# Shaping a minibinder for bacterial acylphosphatase

The target is bacterial acylphosphatase, a small enzyme that hydrolyzes acyl phosphates.

Target sequence: MNDCLHIIVKGRVQGVYFRAYTQKQAVKLNLSGFVRNLPNGDVEIVAHGESEDLQKLITWCHKGPILAKVAEVLVNPHHGGEHFAEFEIR

Starting binder, 64 residues: SEDGAVSPADFRISFRLATASVSLAERYLAQLEDIYATFTSPRIRRMAARNIRLLREWLRRNRQ

The predicted pose of the binder on its target:
């Protein structure tokens, strides 16, 4: 079953290669979408793919790369109609 | 749109965090080396190379 999720990662999560490693995880999991830094210090992810693989991405987001300190991972359905051919860093 | 590189200003912060111990600095160095080896963006590679050099120098001084 395919889903599209909107994920907000809160904590000390910018400036530690979070976006780069998110893209690396997403490619491994055959997910499409994007990751970007938000002005408020959060990382935003929109991801589309198999529900099981999306759950693996969410699990990774709770850990992050070595220097990340993840405080919270907020997940909601994403209802946008965007088509994603790949997983981008924006 | 950003390509995921860590700026010099952001590295100053992450360097301070990583150098809380030799063990953590070594783990962060391994992460930087992985970034350098696996990403093709010239800017990511250039920033990673700079940060690797700085962290290796710190480790050289502090492993003693």
């Amino acid at each position: 079953m395919n889903d599209c999720l909107h994920i907000i990662v809160k904590g000390r999560v910018q400036g530690v290669y979070f976006r780069a490693y998110t893209q690396k995880q997403a490619v491994k999991l055959n997910l499409s979408g994007f990751v970007r830094n938000l002005p408020n210090g959060d990382v935003e992810i929109v991801a589309h793919g198999e529900s099981e693989d999306l759950q693996k991405l969410i699990t990774w987001c709770h850990k992050g790369p070595i220097l990340a300190k993840v405080a919270e991972v907020l997940v909601n359905p994403h209802h946008g109609g965007e088509h994603f051919a790949e997983f981008e860093i924006r | 749109s950003e390509d995921g590189a860590v700026s010099p200003a952001d590295f100053r912060i992450s360097f301070r965090l990583a150098t809380a111990s030799v063990s953590l600095a070594e783990r962060y160095l391994a992460q930087l080396e992985d970034i350098y080896a696996t990403f093709t963006s010239p800017r990511i590679r250039r920033m990673a190379a700079r940060n690797i050099r700085l962290l290796r120098e710190w480790l050289r001084r502090n492993r003693q």

The target's site includes a loop carrying Gly15, Val16 and Tyr17, a helix bearing Arg19, Ala20, Tyr21 and Lys24, and another loop with Ile66 and Leu67. Every structure and outcome here is computed, and none is measured. Mutations are always in the binder, and each candidate is built on and compared with the running best, initially the starting design.

## Candidate 1

Ile35, in the binder's second helix, rests against target Tyr17 and Tyr21. What does phenylalanine do in its place?

Prediction: The mutation is expected to hurt. No reliable pose emerges, perhaps because the ring needs more room.

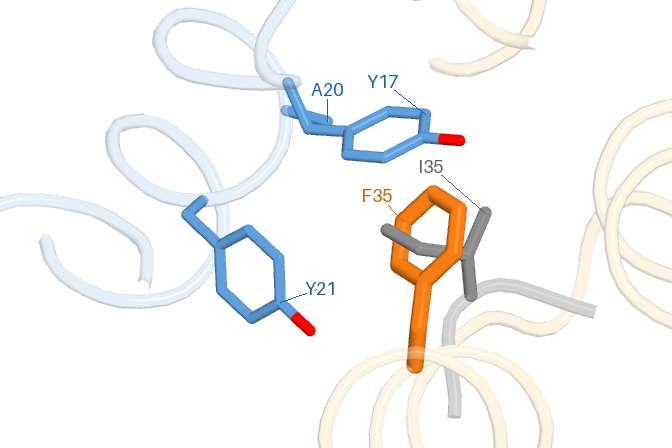
Phenylalanine (orange) in place of Ile35 (gray), with target Tyr17, Ala20 and Tyr21 (blue). The close-ups each come from a single predicted structure, whose polar contacts are dashed; the description keeps to bonds found in a majority of the models.

## Candidate 2

What about glutamine in place of Glu2, aspartate in place of Leu17, tyrosine in place of Gln31 and phenylalanine in place of Ala48? Leu17 touches target Arg12, Gln31 hydrogen-bonds with target Tyr21 and Ile66, and the others are peripheral.

Prediction: Predicted binding is much weaker. The binder cannot be placed with confidence, and no single mutation can be blamed.

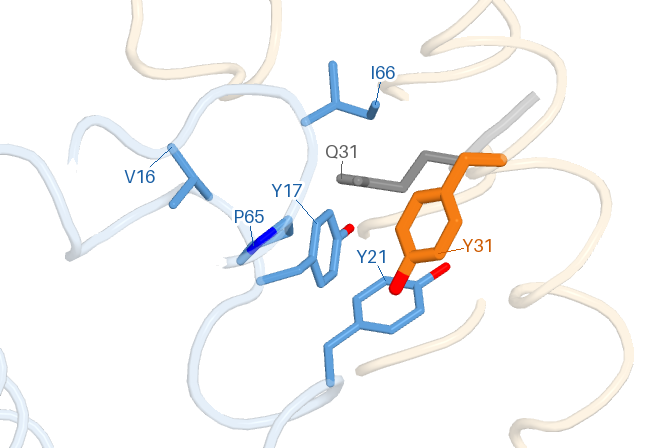
Tyrosine in place of Gln31, overlaid on the earlier pose near target Tyr21 and Ile66.

## Candidate 3

Val6, in the binder's opening loop, leans on target Tyr17. How does alanine fare in its place?

Prediction: The predicted effect is negative. Alanine keeps the contact and binder Asn51 gains a hydrogen bond to that tyrosine, but the smaller side chain probably buries less surface.

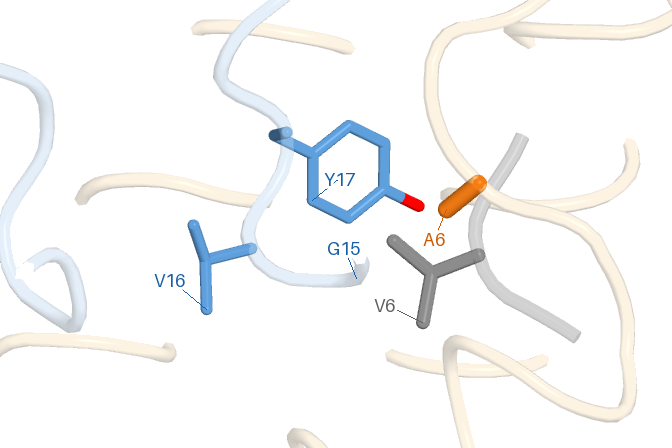
Alanine in place of Val6, near target Val16 and Tyr17.

## Candidate 4

Glu2, in the same loop, grazes target Arg19, Ile89 and Arg90. What does arginine do in its place?

Prediction: The charge reversal is predicted to be tolerated, with no clear change, and is not kept. Arginine lies against target Arg90, yet this position seems to matter little.

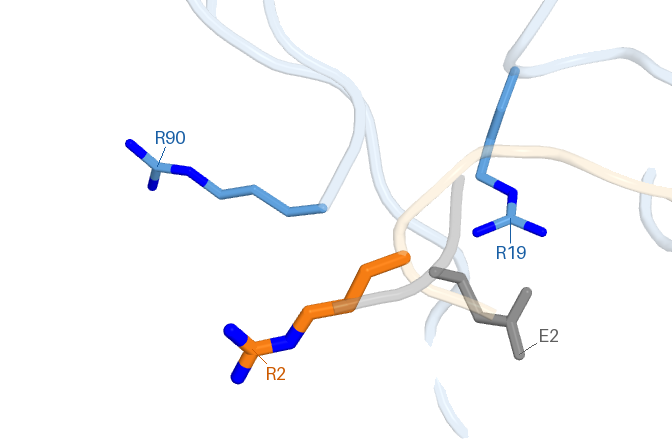
Arginine in place of Glu2, near target Arg19 and Arg90.

## Candidate 5

Ile13, in the binder's first helix, has no lasting target contact. What happens with threonine in its place?

Prediction: Predicted binding is much stronger, making this the running best. Threonine meets target Gly15, binder Asp10 and Phe11 reach target Tyr17, and binder Gly4 gains a backbone hydrogen bond to target Arg19. Binder Gln31 loses its hydrogen bonds, and binder Leu32 leaves target Tyr17. The smaller, more polar side chain may let the first helix settle against the target loop.

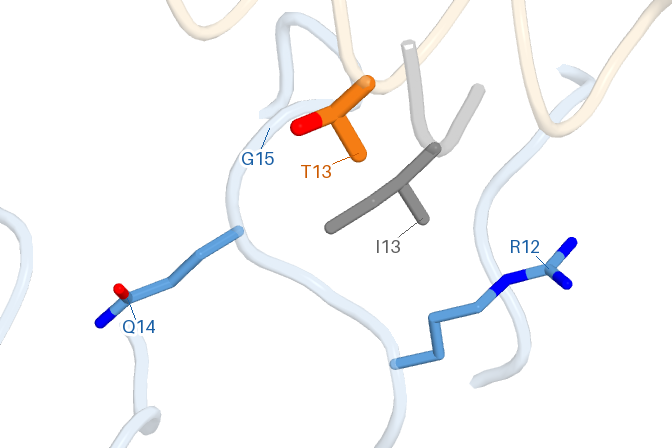
Threonine in place of Ile13, near target Arg12, Gln14 and Gly15.

## Candidate 6

Ile35 now touches only target Tyr17. What about its isomer, leucine, in its place?

Prediction: The mutation is predicted to be severely damaging. Leucine reaches both target Tyr17 and Tyr21, but binder Gly4 loses its bond to target Arg19. Shape apparently matters here as well as hydrophobicity.

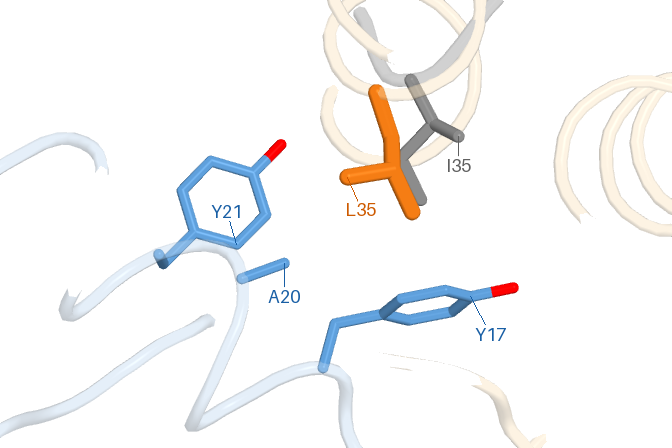
Leucine in place of Ile35, near target Tyr17 and Tyr21.

## Candidate 7

What follows from leucine in place of Asp10, tryptophan in place of Ala18, histidine in place of Tyr28 and tyrosine in place of Ile35? Asp10 forms a salt bridge with target Arg19, Ala18 touches target Leu67, and Tyr28 and Ile35 contact target Tyr17.

Prediction: The set is expected to hurt greatly, and no dependable pose appears. Lost charge pairing and added bulk are both plausible causes.

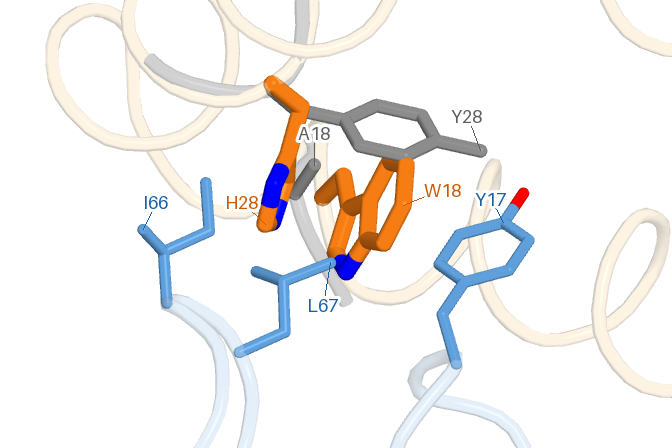
Histidine in place of Tyr28 and tryptophan in place of Ala18, overlaid on the earlier pose near target Tyr17 and Leu67.

## Candidate 8

Ser14, in the first helix, hydrogen-bonds to the backbone of target Gly15 and touches target Tyr17. How does phenylalanine fare in its place?

Prediction: It is predicted to destabilize the complex sharply, leaving the pose uncertain. The ring has no hydroxyl for that bond and probably crowds the loop.

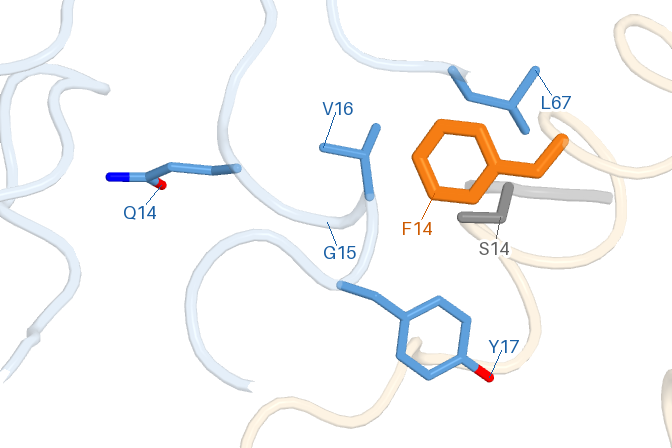
Phenylalanine in place of Ser14, near target Gly15 and Tyr17.

## Candidate 9

What about threonine in place of Phe11, asparagine in place of Thr13, tyrosine in place of Leu17 and asparagine in place of Phe39? The originals respectively touch target Tyr17, Gly15, Arg12 and, faintly, Ala20.

Prediction: The predicted effect is strongly negative. The new tyrosine adds contacts with target Val16 and Leu67, but position 13 loosens and binder positions 10, 11 and 31 release target Tyr17. Those losses may outweigh the gains.

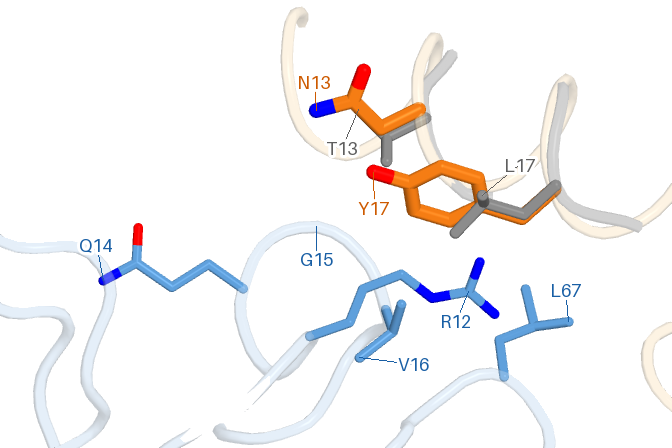
Tyrosine in place of Leu17 and asparagine in place of Thr13, near target Arg12, Gly15 and Leu67.

## Candidate 10

What comes of histidine in place of Tyr28, asparagine in place of Asp34, glutamine in place of Ile35 and valine in place of Phe39? Tyr28 and Ile35 contact target Tyr17, Asp34 bonds with target Tyr21 and Lys24, and Phe39 brushes target Ala20.

Prediction: Predicted binding is far weaker, with no trustworthy pose. Removing a salt bridge and nonpolar packing could each contribute.

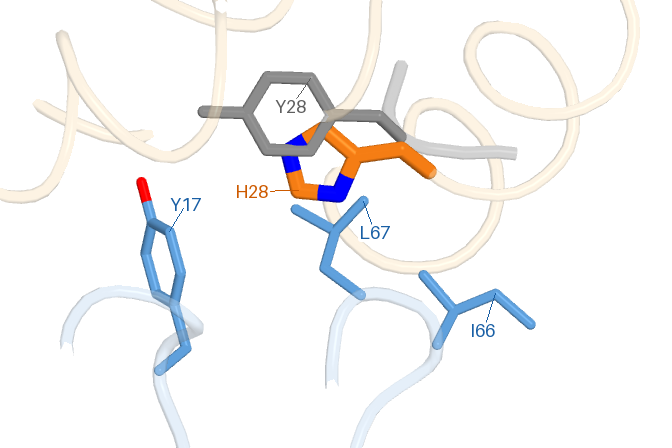
Histidine in place of Tyr28, near target Tyr17, Ile66 and Leu67.

## Candidate 11

Gly4, in the opening loop, makes a backbone hydrogen bond to target Arg19. What does lysine do in its place?

Prediction: Lysine is expected to help and joins the running best. The bond persists, lysine reaches target Ile89, and binder Asp10 gains hydrogen bonds to the backbone of target Val16 and Tyr17. The long side chain may steady the binder's loop.

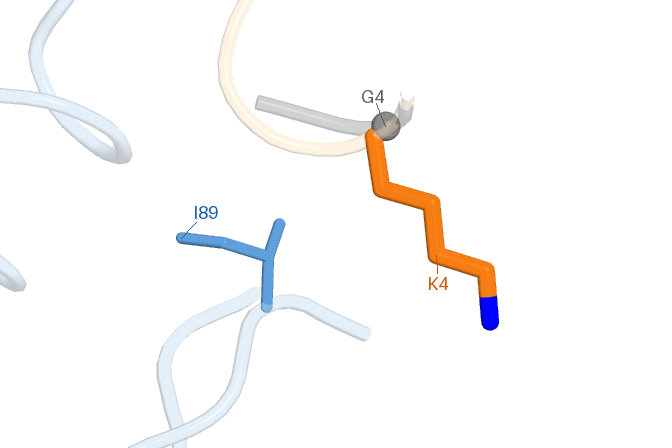
Lysine in place of Gly4, near target Ile89.

## Candidate 12

What about glutamate in place of Ala9, methionine in place of Gln31, glutamate in place of Asp34 and tyrosine in place of Phe39? Gln31 touches target Tyr17, Tyr21 and Ile66, and Asp34 bonds with target Tyr21 and Lys24. Ala9 and Phe39 skim target Gly15 and Ala20, respectively.

Prediction: The combination is predicted to be advantageous and becomes the running best. Binder Glu9 sits more firmly on target Gly15, while the others keep their partners. Methionine may suit its largely nonpolar surroundings, though no mutation can be credited alone.

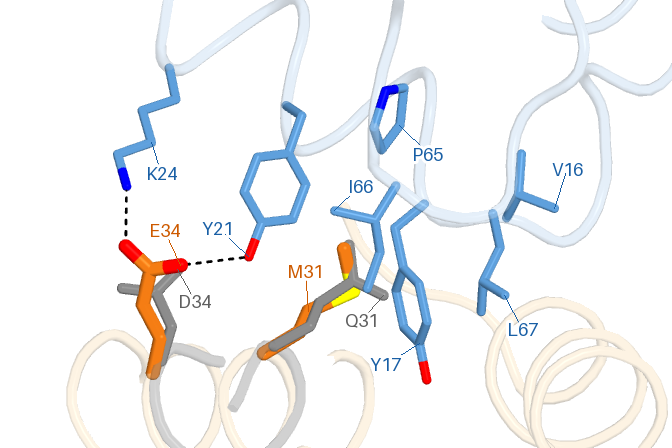
Methionine in place of Gln31 and glutamate in place of Asp34, near target Tyr21, Lys24 and Ile66.

## Candidate 13

Ser14 still bonds to target Gly15 and touches target Tyr17. What happens with alanine in its place?

Prediction: Predicted binding is weaker. Alanine keeps the packing but loses the hydrogen bond, suggesting that the hydroxyl counts alongside small size.

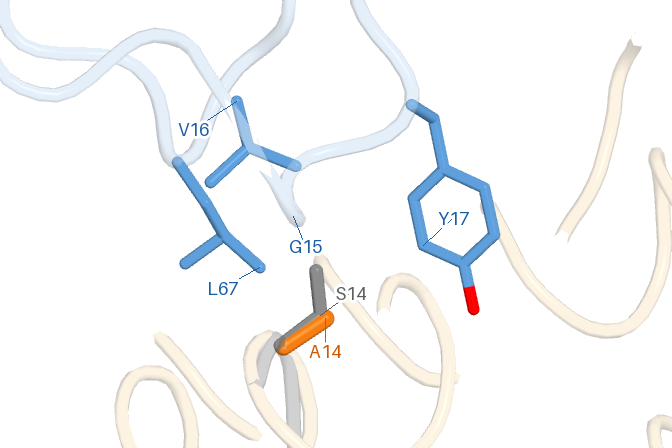
Alanine in place of Ser14, near target Gly15 and Tyr17.

## Candidate 14

What follows from tyrosine in place of Phe11, leucine in place of Ser14, isoleucine in place of Met31 and lysine in place of Ile35? All the originals contact target Tyr17.

Prediction: Together they are predicted to be highly damaging. The pose is unresolved, possibly because the pocket around that tyrosine is disrupted.

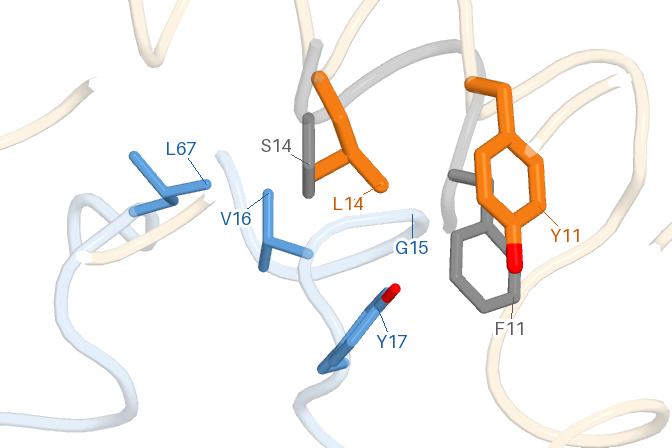
Leucine in place of Ser14 and tyrosine in place of Phe11, near target Gly15 and Tyr17.

## Candidate 15

What about arginine in place of Lys4, histidine in place of Asp10, tyrosine in place of Leu24 and methionine in place of Glu34? Lys4 touches target Ile89, Leu24 grazes target Leu67, and the acids pair with target Arg19 and Lys24.

Prediction: The set is predicted to destabilize the complex greatly. No convincing pose forms, and losing both acids is a plausible reason.

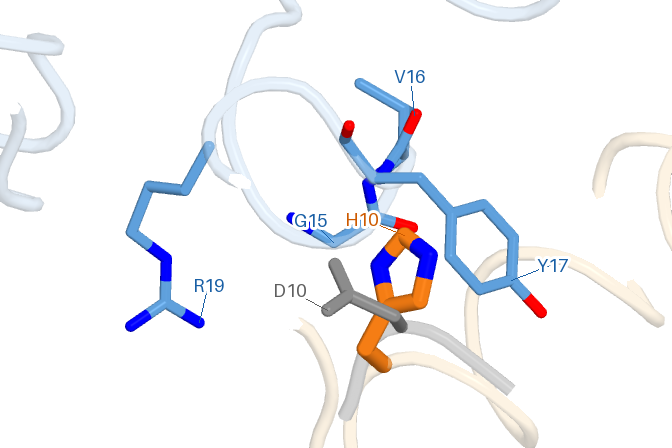
Histidine in place of Asp10, overlaid on the earlier pose near target Tyr17 and Arg19.

## Candidate 16

What comes of leucine in place of Ala5, alanine in place of Glu9, isoleucine in place of Leu17 and phenylalanine in place of Leu24? The originals respectively meet target Ala20, Gly15, Arg12 and, lightly, Leu67.

Prediction: These mutations are expected to hurt badly. Packing grows on target Gln23, Leu67 and Ile89, while position 9 loosens and binder Phe11 leaves target Tyr17. These contacts do not readily explain so large a drop.

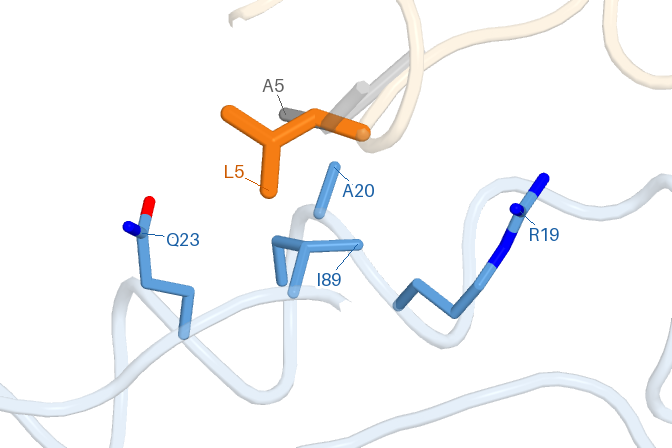
Leucine in place of Ala5, near target Ala20, Gln23 and Ile89.

## Candidate 17

Asp10 pairs with target Arg19 and bonds to the backbone of target Val16 and Tyr17. How does valine fare in its place?

Prediction: The predicted effect is negative. Valine retains packing against target Gly15 and Tyr17 but makes no polar bonds, and binder Lys4, Val6 and Glu9 lose contacts. The carboxylate probably anchors this whole stretch.

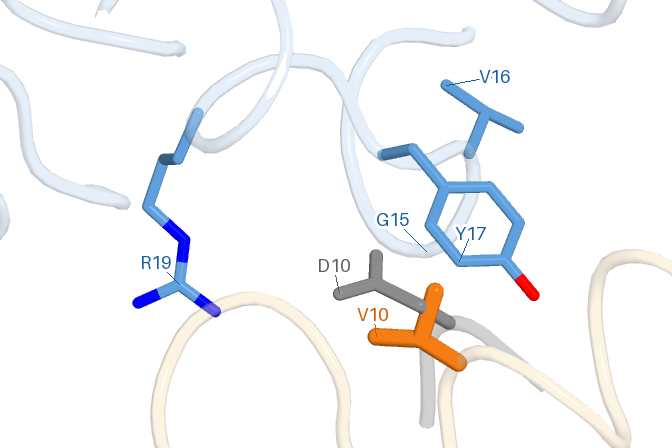
Valine in place of Asp10, near target Gly15, Val16, Tyr17 and Arg19.

## The final design

Candidate 12 is the overall best, with predicted binding far stronger than at the start. Its new residues are Lys4, Glu9, Thr13, Met31, Glu34 and Tyr39.

Final sequence: SEDKAVSPEDFRTSFRLATASVSLAERYLAMLEEIYATYTSPRIRRMAARNIRLLREWLRRNRQ

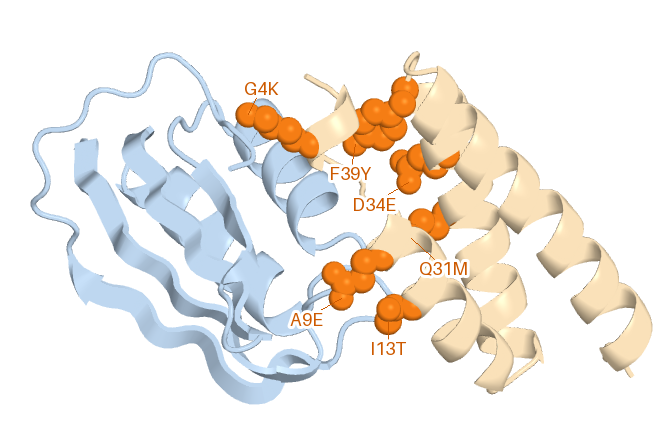
The final complex, with the target pale blue, the binder pale orange and changed side chains as orange spheres.

## What this target wants

The predictions favor a close, polar fit to the target loop from Gly15 to Tyr17. On the binder, that means aspartate at 10 to bond with the loop's backbone and target Arg19, a small hydroxyl side chain at 14, and threonine rather than isoleucine at 13.

They also favor surrounding target Tyr17 with the binder's nonpolar and aromatic Val6, Phe11, Tyr28, Met31 and Ile35, and reaching target Ile89 with lysine at 4. An acid at 34 complements target Tyr21 and Lys24, although positions 11, 28, 31 and 34 are only ever changed in combinations.

The predictions argue against bulk at 14, a nonpolar residue at 10, trimming Val6 or Ser14 to alanine, and leucine or phenylalanine at 35. Extra packing elsewhere is not expected to make up for a looser hold on the target's Tyr17 loop.